The target was SecB from Shewanella sp. c952, a bacterial chaperone that holds preproteins unfolded for export. Its site consisted of an exposed β-sheet edge, with helices along one side and a further face of the sheet on the other.

Target sequence: MDRAGGNWNPQINLDLQTGVTELSPEIQEVVLTVTVSAKQGEKTAFLVEVKQAGVFLLRNLSEEDTKRAFGAICPNVLFPYARAQVSHLVTQGGFPQLLLPPVNFDALFAANANQSSPDAPGNPQPN

The starting design was a 65-residue minibinder: QHHIYFLYHHNYARLKYRPDDDDDDDDIRVIEQRQRLQPPAPAGDLSEDEKAEIVRLAEKAAARR

Structure prediction before any mutation:
């Protein structure tokens, strides 16, 4: 019997956060934080967090292309590594394999550009 | 052309869970792992001095986590 018992049907929640730290004028560290929780009923079966950091050298980019690099290009490079680590840890904890679906960071970046208009008060979504 | 170079990466990962069907809330387990990975992206147009400085900065940043 696996760790989750006989009937494994969790609600999976995924959160993605990206941070950037300047190491030198052309070198930045980008950290993709992937947080996954599995809830069955009112109980959390597991919570996994992966901070996948990469060091990138950026040269000769416009300000707009730099934003695209941090918002889409770098996370796209980092996500497969984080996805693999999530799967590994969940299995190591004795749970059924969890393989995150692909994420389209280009689409997320484009959507955030529309919502992140300079003067937008607060978050315009779901309330 | 090659305006973005992926040079070095590492991760820190953590899983928290309660073992088996134990309802005792004070029995939470944690698995932690750290990995340092060499990326596939070569830096063919960077000098050896530049590569060395990049590695130094990357290792310094990794140590702070």
């Amino acid at each position: 019997m696996d760790r989750a018992g006989g009937n494994w049907n969790p609600q999976i929640n995924l959160d993605l956060q990206t941070g950037v730290t300047e190491l030198s004028p052309e070198i930045q560290e980008v950290v993709l934080t992937v947080t996954v929780s599995a809830k069955q009923g009112e109980k959390t079966a597991f919570l996994v967090e992966v901070k996948q950091a990469g060091v990138f050298l950026l040269r000769n980019l416009s300000e707009e292309d730099t934003k695209r690099a941090f918002g889409a290009i770098c996370p796209n490079v980092l996500f497969p590594y984080a996805r693999a680590q999530v799967s590994h840890l969940v299995t190591q904890g004795g749970f059924p394999q969890l393989l995150l679906p692909p994420v389209n960071f280009d689409a997320l970046f484009a959507a955030n550009a529309n919502q992140s208009s300079p003067d937008a008060p607060g978050n315009p979504q779901p309330n | 052309q090659h305006h973005i170079y992926f040079l070095y990466h590492h991760n820190y990962a953590r899983l928290k869970y309660r073992p088996d069907d134990d309802d005792d809330d004070d029995d939470i387990r944690v698995i932690e792992q750290r990995q340092r990975l060499q990326p596939p992206a070569p830096a063919g147009d960077l000098s050896e001095d530049e590569k060395a400085e990049i590695v130094r900065l990357a290792e310094k940043a990794a140590a702070r986590r």

All structures and binding outcomes here were predicted in silico, and none was measured. The binder's first strand paired with the target's sheet edge, from L47 to R59, while a second strand and a helix added contacts on the flanks. Every mutation was in the binder, and each mutant was compared with its parent, the best design up to that point.

The first mutant combined Y12R, L15Q and R65K, and I'd call it a heavy loser for predicted binding. No reliable complex emerged. Binder L15 had rested against target F46, V48 and L89, so placing a polar amide in that oily patch was a plausible cause, though the other mutations could have contributed.

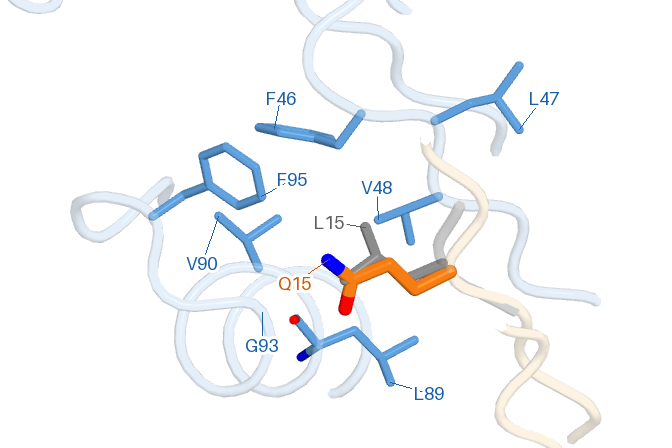
L15Q is shown near target F46, V48 and L89, with the old side chain gray, the new one orange and target residues blue. The close-ups each come from a single predicted structure, whose polar contacts are dashed; some don't hold up in repeat predictions, and the text doesn't count them.

With L15I, the binder was expected to bind about as tightly as before. Isoleucine kept target F46, V48 and L89 and also reached V90. The patch apparently accepted either hydrophobic shape, and the parent stayed.

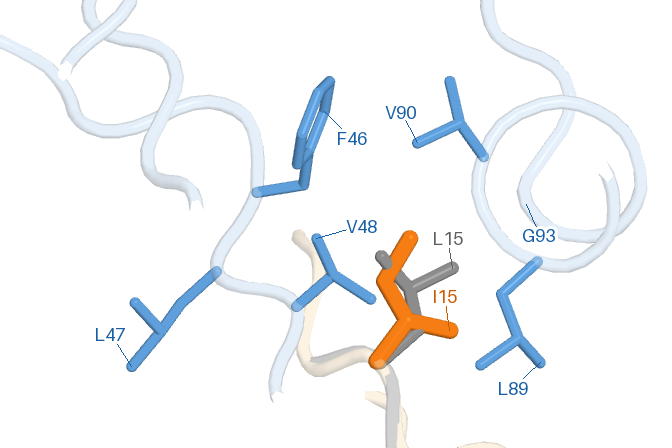
L15I is shown with target F46, V48, L89 and V90.

All told, the H2P mutant was predicted to bind much like its parent. Binder H2, in the loop before the first strand, had no persistent contact, and proline only grazed target R59, N60 and L61. The mutation was not kept.

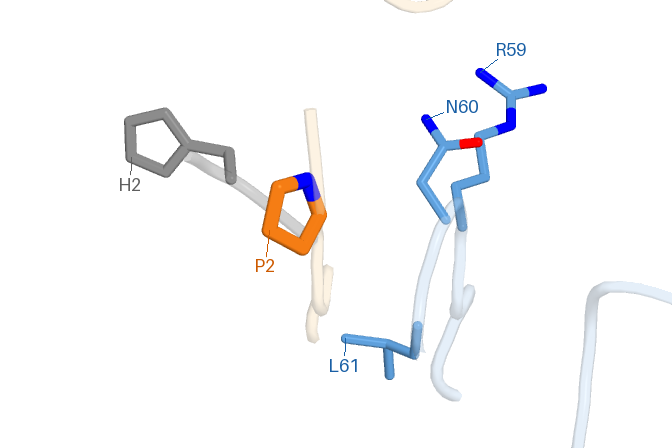
H2P is shown near target R59, N60 and L61, with the old binder overlaid on the new pose.

For H2P, H3E and K16Y together, the binding outlook was likely positive. Binder P2 settled against target L61. E3 kept the backbone pairing with target R59 but gave up histidine's contacts with N60 and L61. Y16 stayed paired with target L47 and added a side-chain contact to it. An acid near arginine and a ring beside leucine both made chemical sense, but neither could be credited alone. This mutant became the parent.

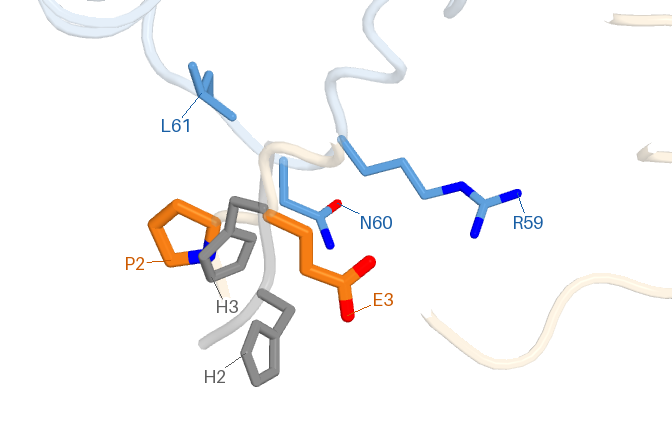
H3E and H2P are shown beside target R59, N60 and L61.

For the I4F mutant, the modelled interface bound about the same. Isoleucine had touched target L58, L61 and I73. The larger ring kept L58 and I73 and reached F56, A69 and C74, while both it and binder P2 let go of L61. Gains and losses may have cancelled, and the parent stayed.

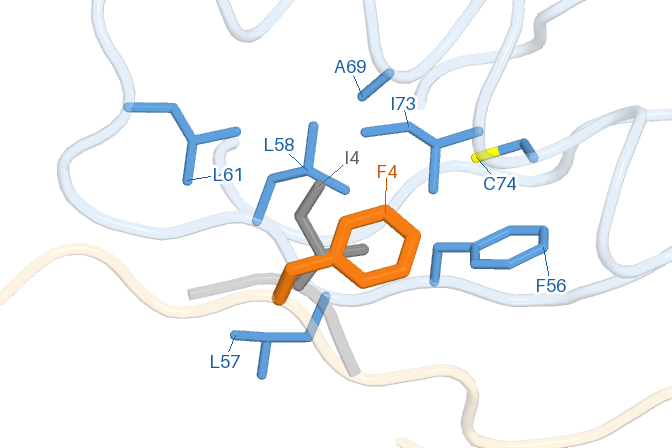
I4F is shown among target F56, L58, L61, A69, I73 and C74.

L15I was then tried on this parent, and I'd call it neutral for predicted binding. It again added target V90 to F46, V48 and L89, while binder A13 and Y16 lost contact with target L89 and L47, respectively. Leucine was retained.

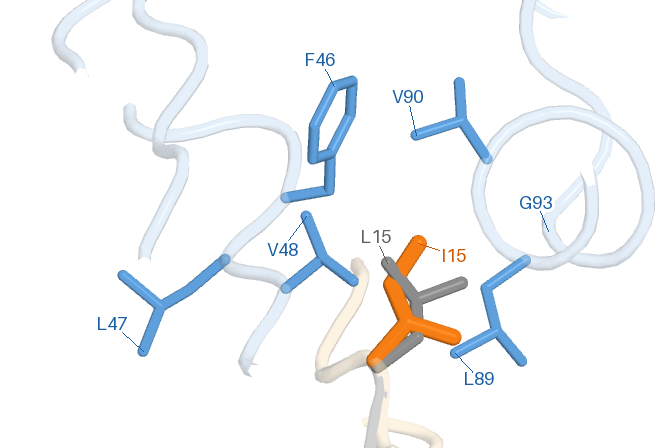
L15I is shown against target F46, V48, L89 and V90.

With F6D, R14H and L15A, the binder was expected to bind less tightly. At binder position 6, aspartate still touched target F56 and V77 but lost L78 and Y81. A15 reached only target L89, giving up F46 and V48, while H14 preserved the backbone bond to target E49. Shrinking two hydrophobic anchors, and charging one of them, probably explained the decline, though their shares could not be separated. The set was dropped.

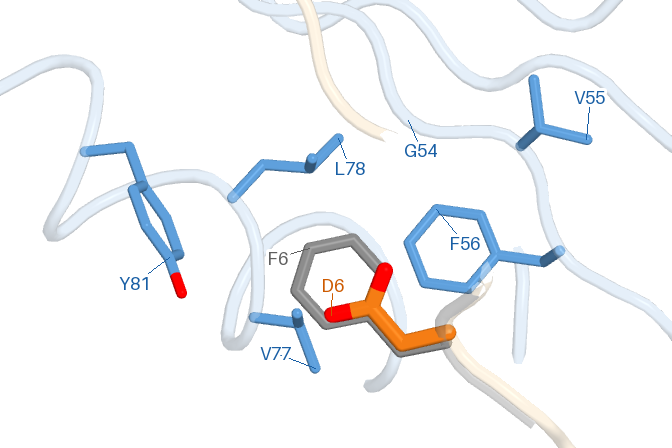
F6D is shown with target F56, V77, L78 and Y81.

All told, the Q33H mutant was predicted to bind more strongly. On the binder's second strand, glutamine had hydrogen-bonded to target Q85, H88 and Q92 and touched L89, whereas histidine simply lay against Q85. These contacts did not explain the gain, but they suggested that the polar network was dispensable. Q33H was carried forward.

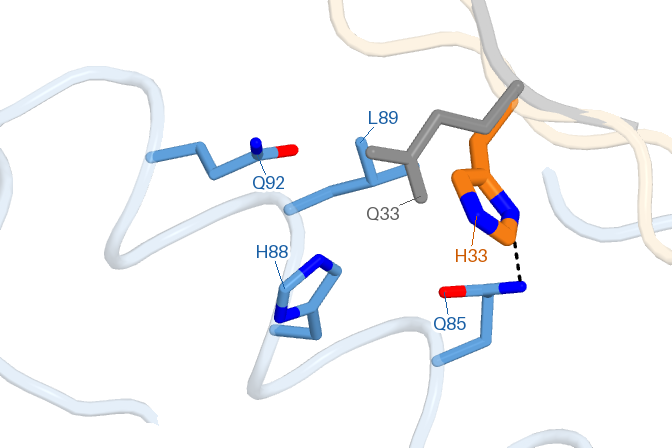
Q33H is shown beside target Q85, H88, L89 and Q92.

The binding outlook for H10Y was likely negative. Tyrosine reproduced histidine's hydrogen bonds to target E29, Q52 and A53. Nearby, however, binder N11, A13 and H33 all lost contact with target Q85. The bulkier ring may have disturbed how the neighbouring residues sat, and histidine stayed.

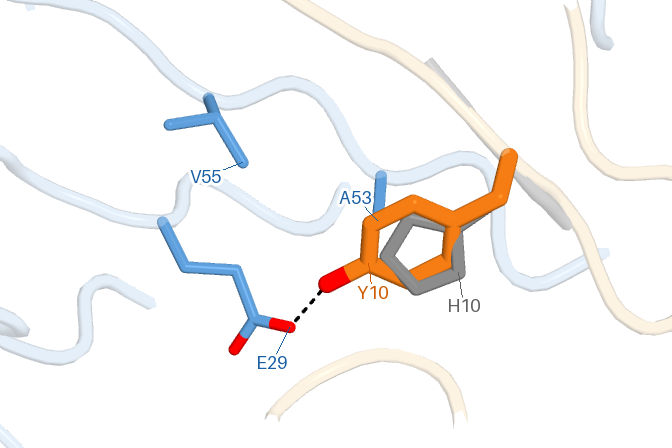
H10Y is shown with target E29, A53 and V55.

For the P40H mutant, the modelled interface bound better. Proline, in a binder loop, had only brushed target Y81, whereas histidine, which can donate or accept a hydrogen bond, formed one with it. Elsewhere, binder E3 gained a salt bridge to target R59, and binder R18 extended the strand pairing to target A45. The benefit may therefore have been partly indirect. P40H joined the parent.

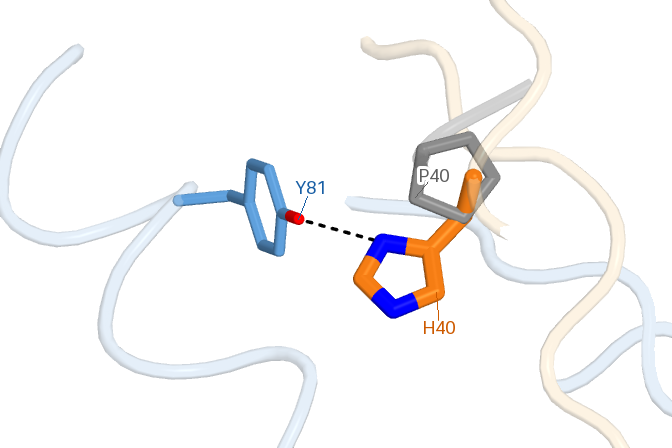
P40H is shown next to target Y81.

I'd call R65L neutral for predicted binding. The binder's terminal arginine had formed a salt bridge with target E29 and touched V31. Leucine lost the bridge but lay against V31 and K51, so nonpolar contact seemed an adequate substitute at this edge. Arginine was retained.

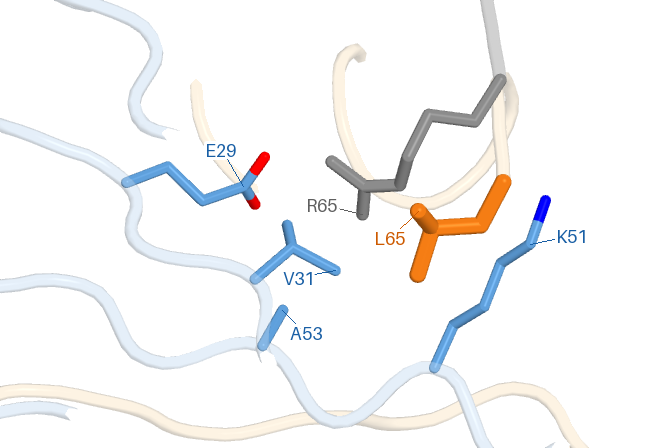
R65L is shown near target E29, V31 and K51.

With A13L, P19R and A61P, the binder was expected to bind far less tightly. The complex could not be modelled with confidence. Binder A13 had fitted against target V50 and Q85, where leucine may have been too large. P19 and A61 had made only glancing contacts, but proline at 61 could have broken the binder's helix. No single cause was isolated, and the set was discarded.

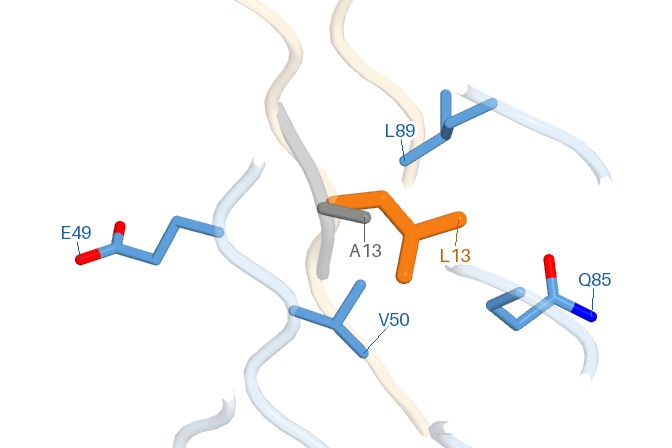
A13L is shown with target E49, V50, Q85 and L89.

All told, the mutant carrying I4F, Y12V and H33V was predicted to bind more strongly. Binder F4 engaged target F56, L58, I73 and C74, where isoleucine had touched L58 and L61. V12, a good strand former, kept its backbone bond to target K51 and added side-chain contact with it. V33 exchanged a hydrogen bond to target Q85 for hydrophobic contact with L89. Since I4F had been neutral alone in an earlier parent, the gain probably involved the valines or the combination. All three were carried forward.

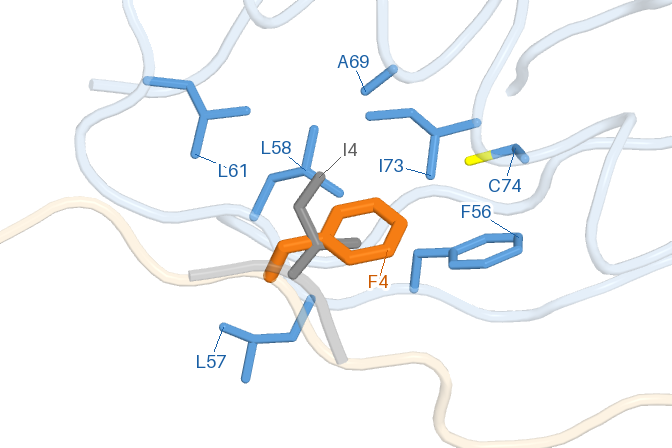
I4F is shown within reach of target F56, L58, I73 and C74.

For F4H, A13P and R65S, the binding outlook was likely very negative. The binder shifted on the target. Its more polar H4 left the hydrophobic pocket and only skimmed target V55 and F56, and S65 held no lasting contact. P13 made only faint contact with target V50 and Q85, and proline tends to distort a strand. Binder E3 also lost its pairing with target R59. Any of the mutations might have contributed, and none was kept.

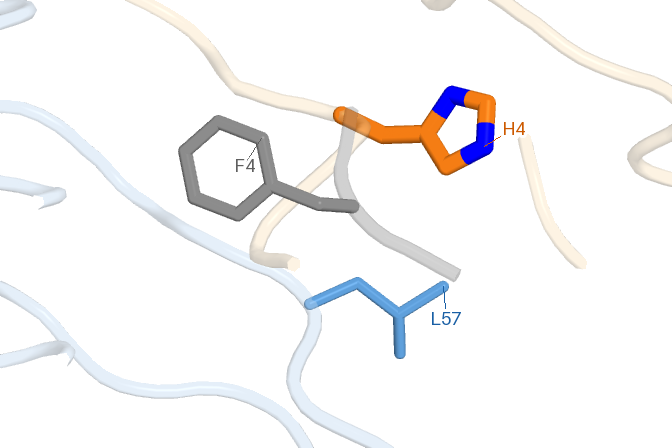
F4H is shown near target L57, with the old binder superimposed on the new pose.

For the H9P mutant, the modelled interface bound far worse. Proline still touched target Y81, as histidine had, but binder L7 lost target V55 and L57, and binder V12 lost its side-chain contact with target K51. Proline lacks a backbone NH and restricts the chain's geometry, so it probably distorted the middle of the paired strand. The parent stayed.

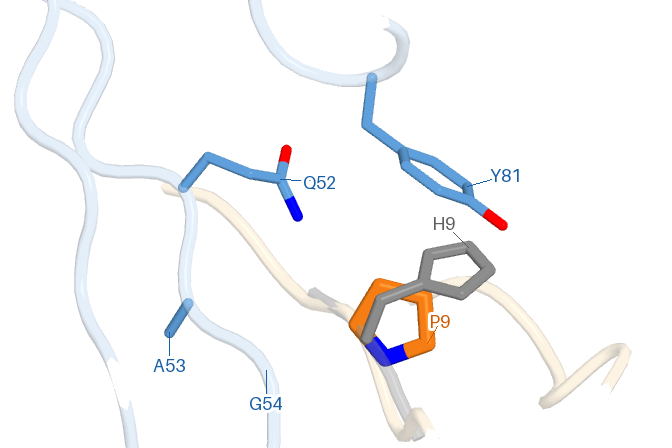
H9P is shown beside target Q52, A53, G54 and Y81.

H10Y was also tried on this parent, and I'd call it a heavy loser for predicted binding. Its own contacts with target E29, Q52 and A53 again survived, but binder L7 lost target V55 and L57, and binder N11 lost target V50. As before, the cost seemed to fall on the neighbours, although the contacts did not fully explain its size. It was dropped.

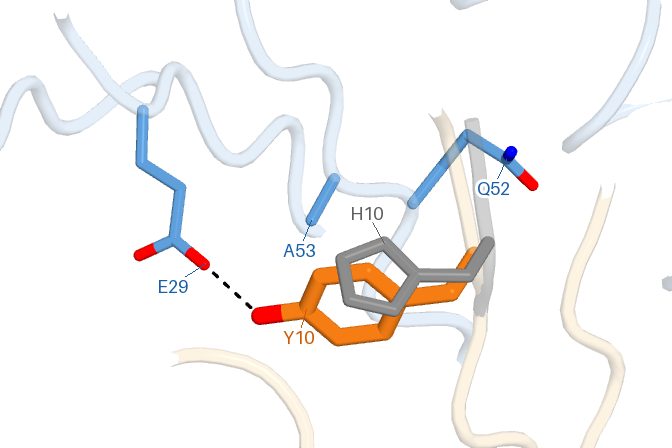
H10Y is shown with target E29, Q52 and A53.

With I54A, the binder was expected to bind less tightly. Isoleucine on the binder's helix had leaned against target I27, which alanine's methyl group could scarcely reach. The lost hydrophobic contact probably loosened the helix's hold on the sheet, and isoleucine was retained.

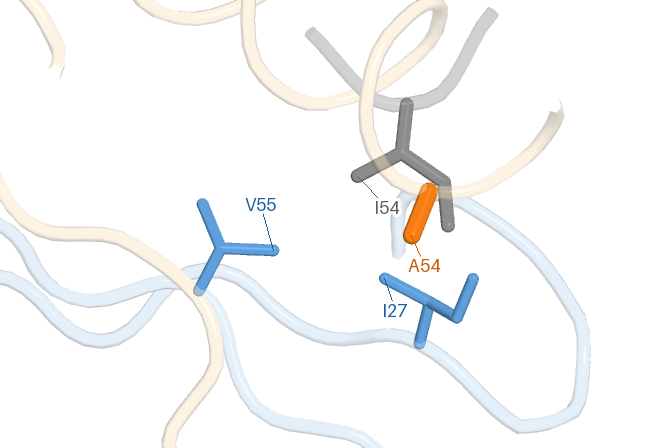
I54A is shown near target I27 and V55.

The best design overall was therefore the one produced by I4F, Y12V and H33V. Relative to the start it carried H2P, H3E, I4F, Y12V, K16Y, Q33V and P40H, and it was predicted to bind far better, with a confidently modelled interface.

Final sequence: QPEFYFLYHHNVARLYYRPDDDDDDDDIRVIEVRQRLQPHAPAGDLSEDEKAEIVRLAEKAAARR

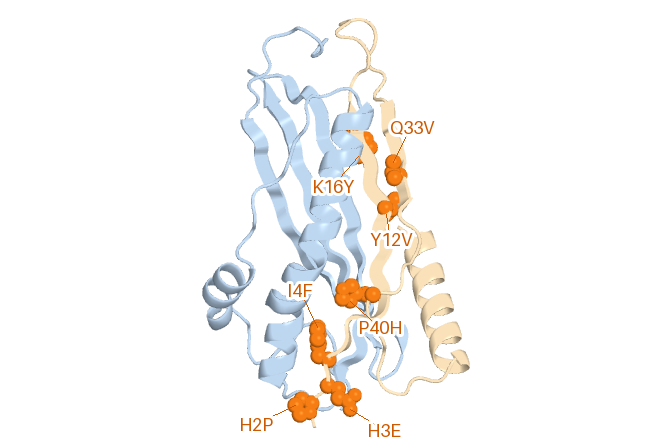
The final complex is shown with the target pale blue, the binder pale orange and the side chains that differ from the start as orange spheres.

The predictions favored, above all, an unbroken binder strand from about position 3 to 16, paired with the target's sheet edge and anchored by hydrophobic side chains. Position 4 accepted isoleucine or phenylalanine near target L58 and I73. Phenylalanine at 6 covered target F56, V77, L78 and Y81, and leucine or isoleucine at 15 covered target F46, V48 and L89. On the binder's helix, position 54 favored a side chain large enough to reach target I27.

Histidine was preferred to tyrosine at binder position 10 and to proline at 40, although its bond from 40 to target Y81 did not persist in the final model. Glutamate at 3 facing target R59, valine at 12 and 33, and tyrosine at 16 belonged to favorable combinations, while position 65 tolerated arginine or leucine. The clearest things to avoid were proline at 9, tyrosine at 10 and alanine at 54. On the weaker evidence of combined mutations, the predictions also disfavored polar or small residues at the hydrophobic anchors, and leucine or proline in place of alanine at 13.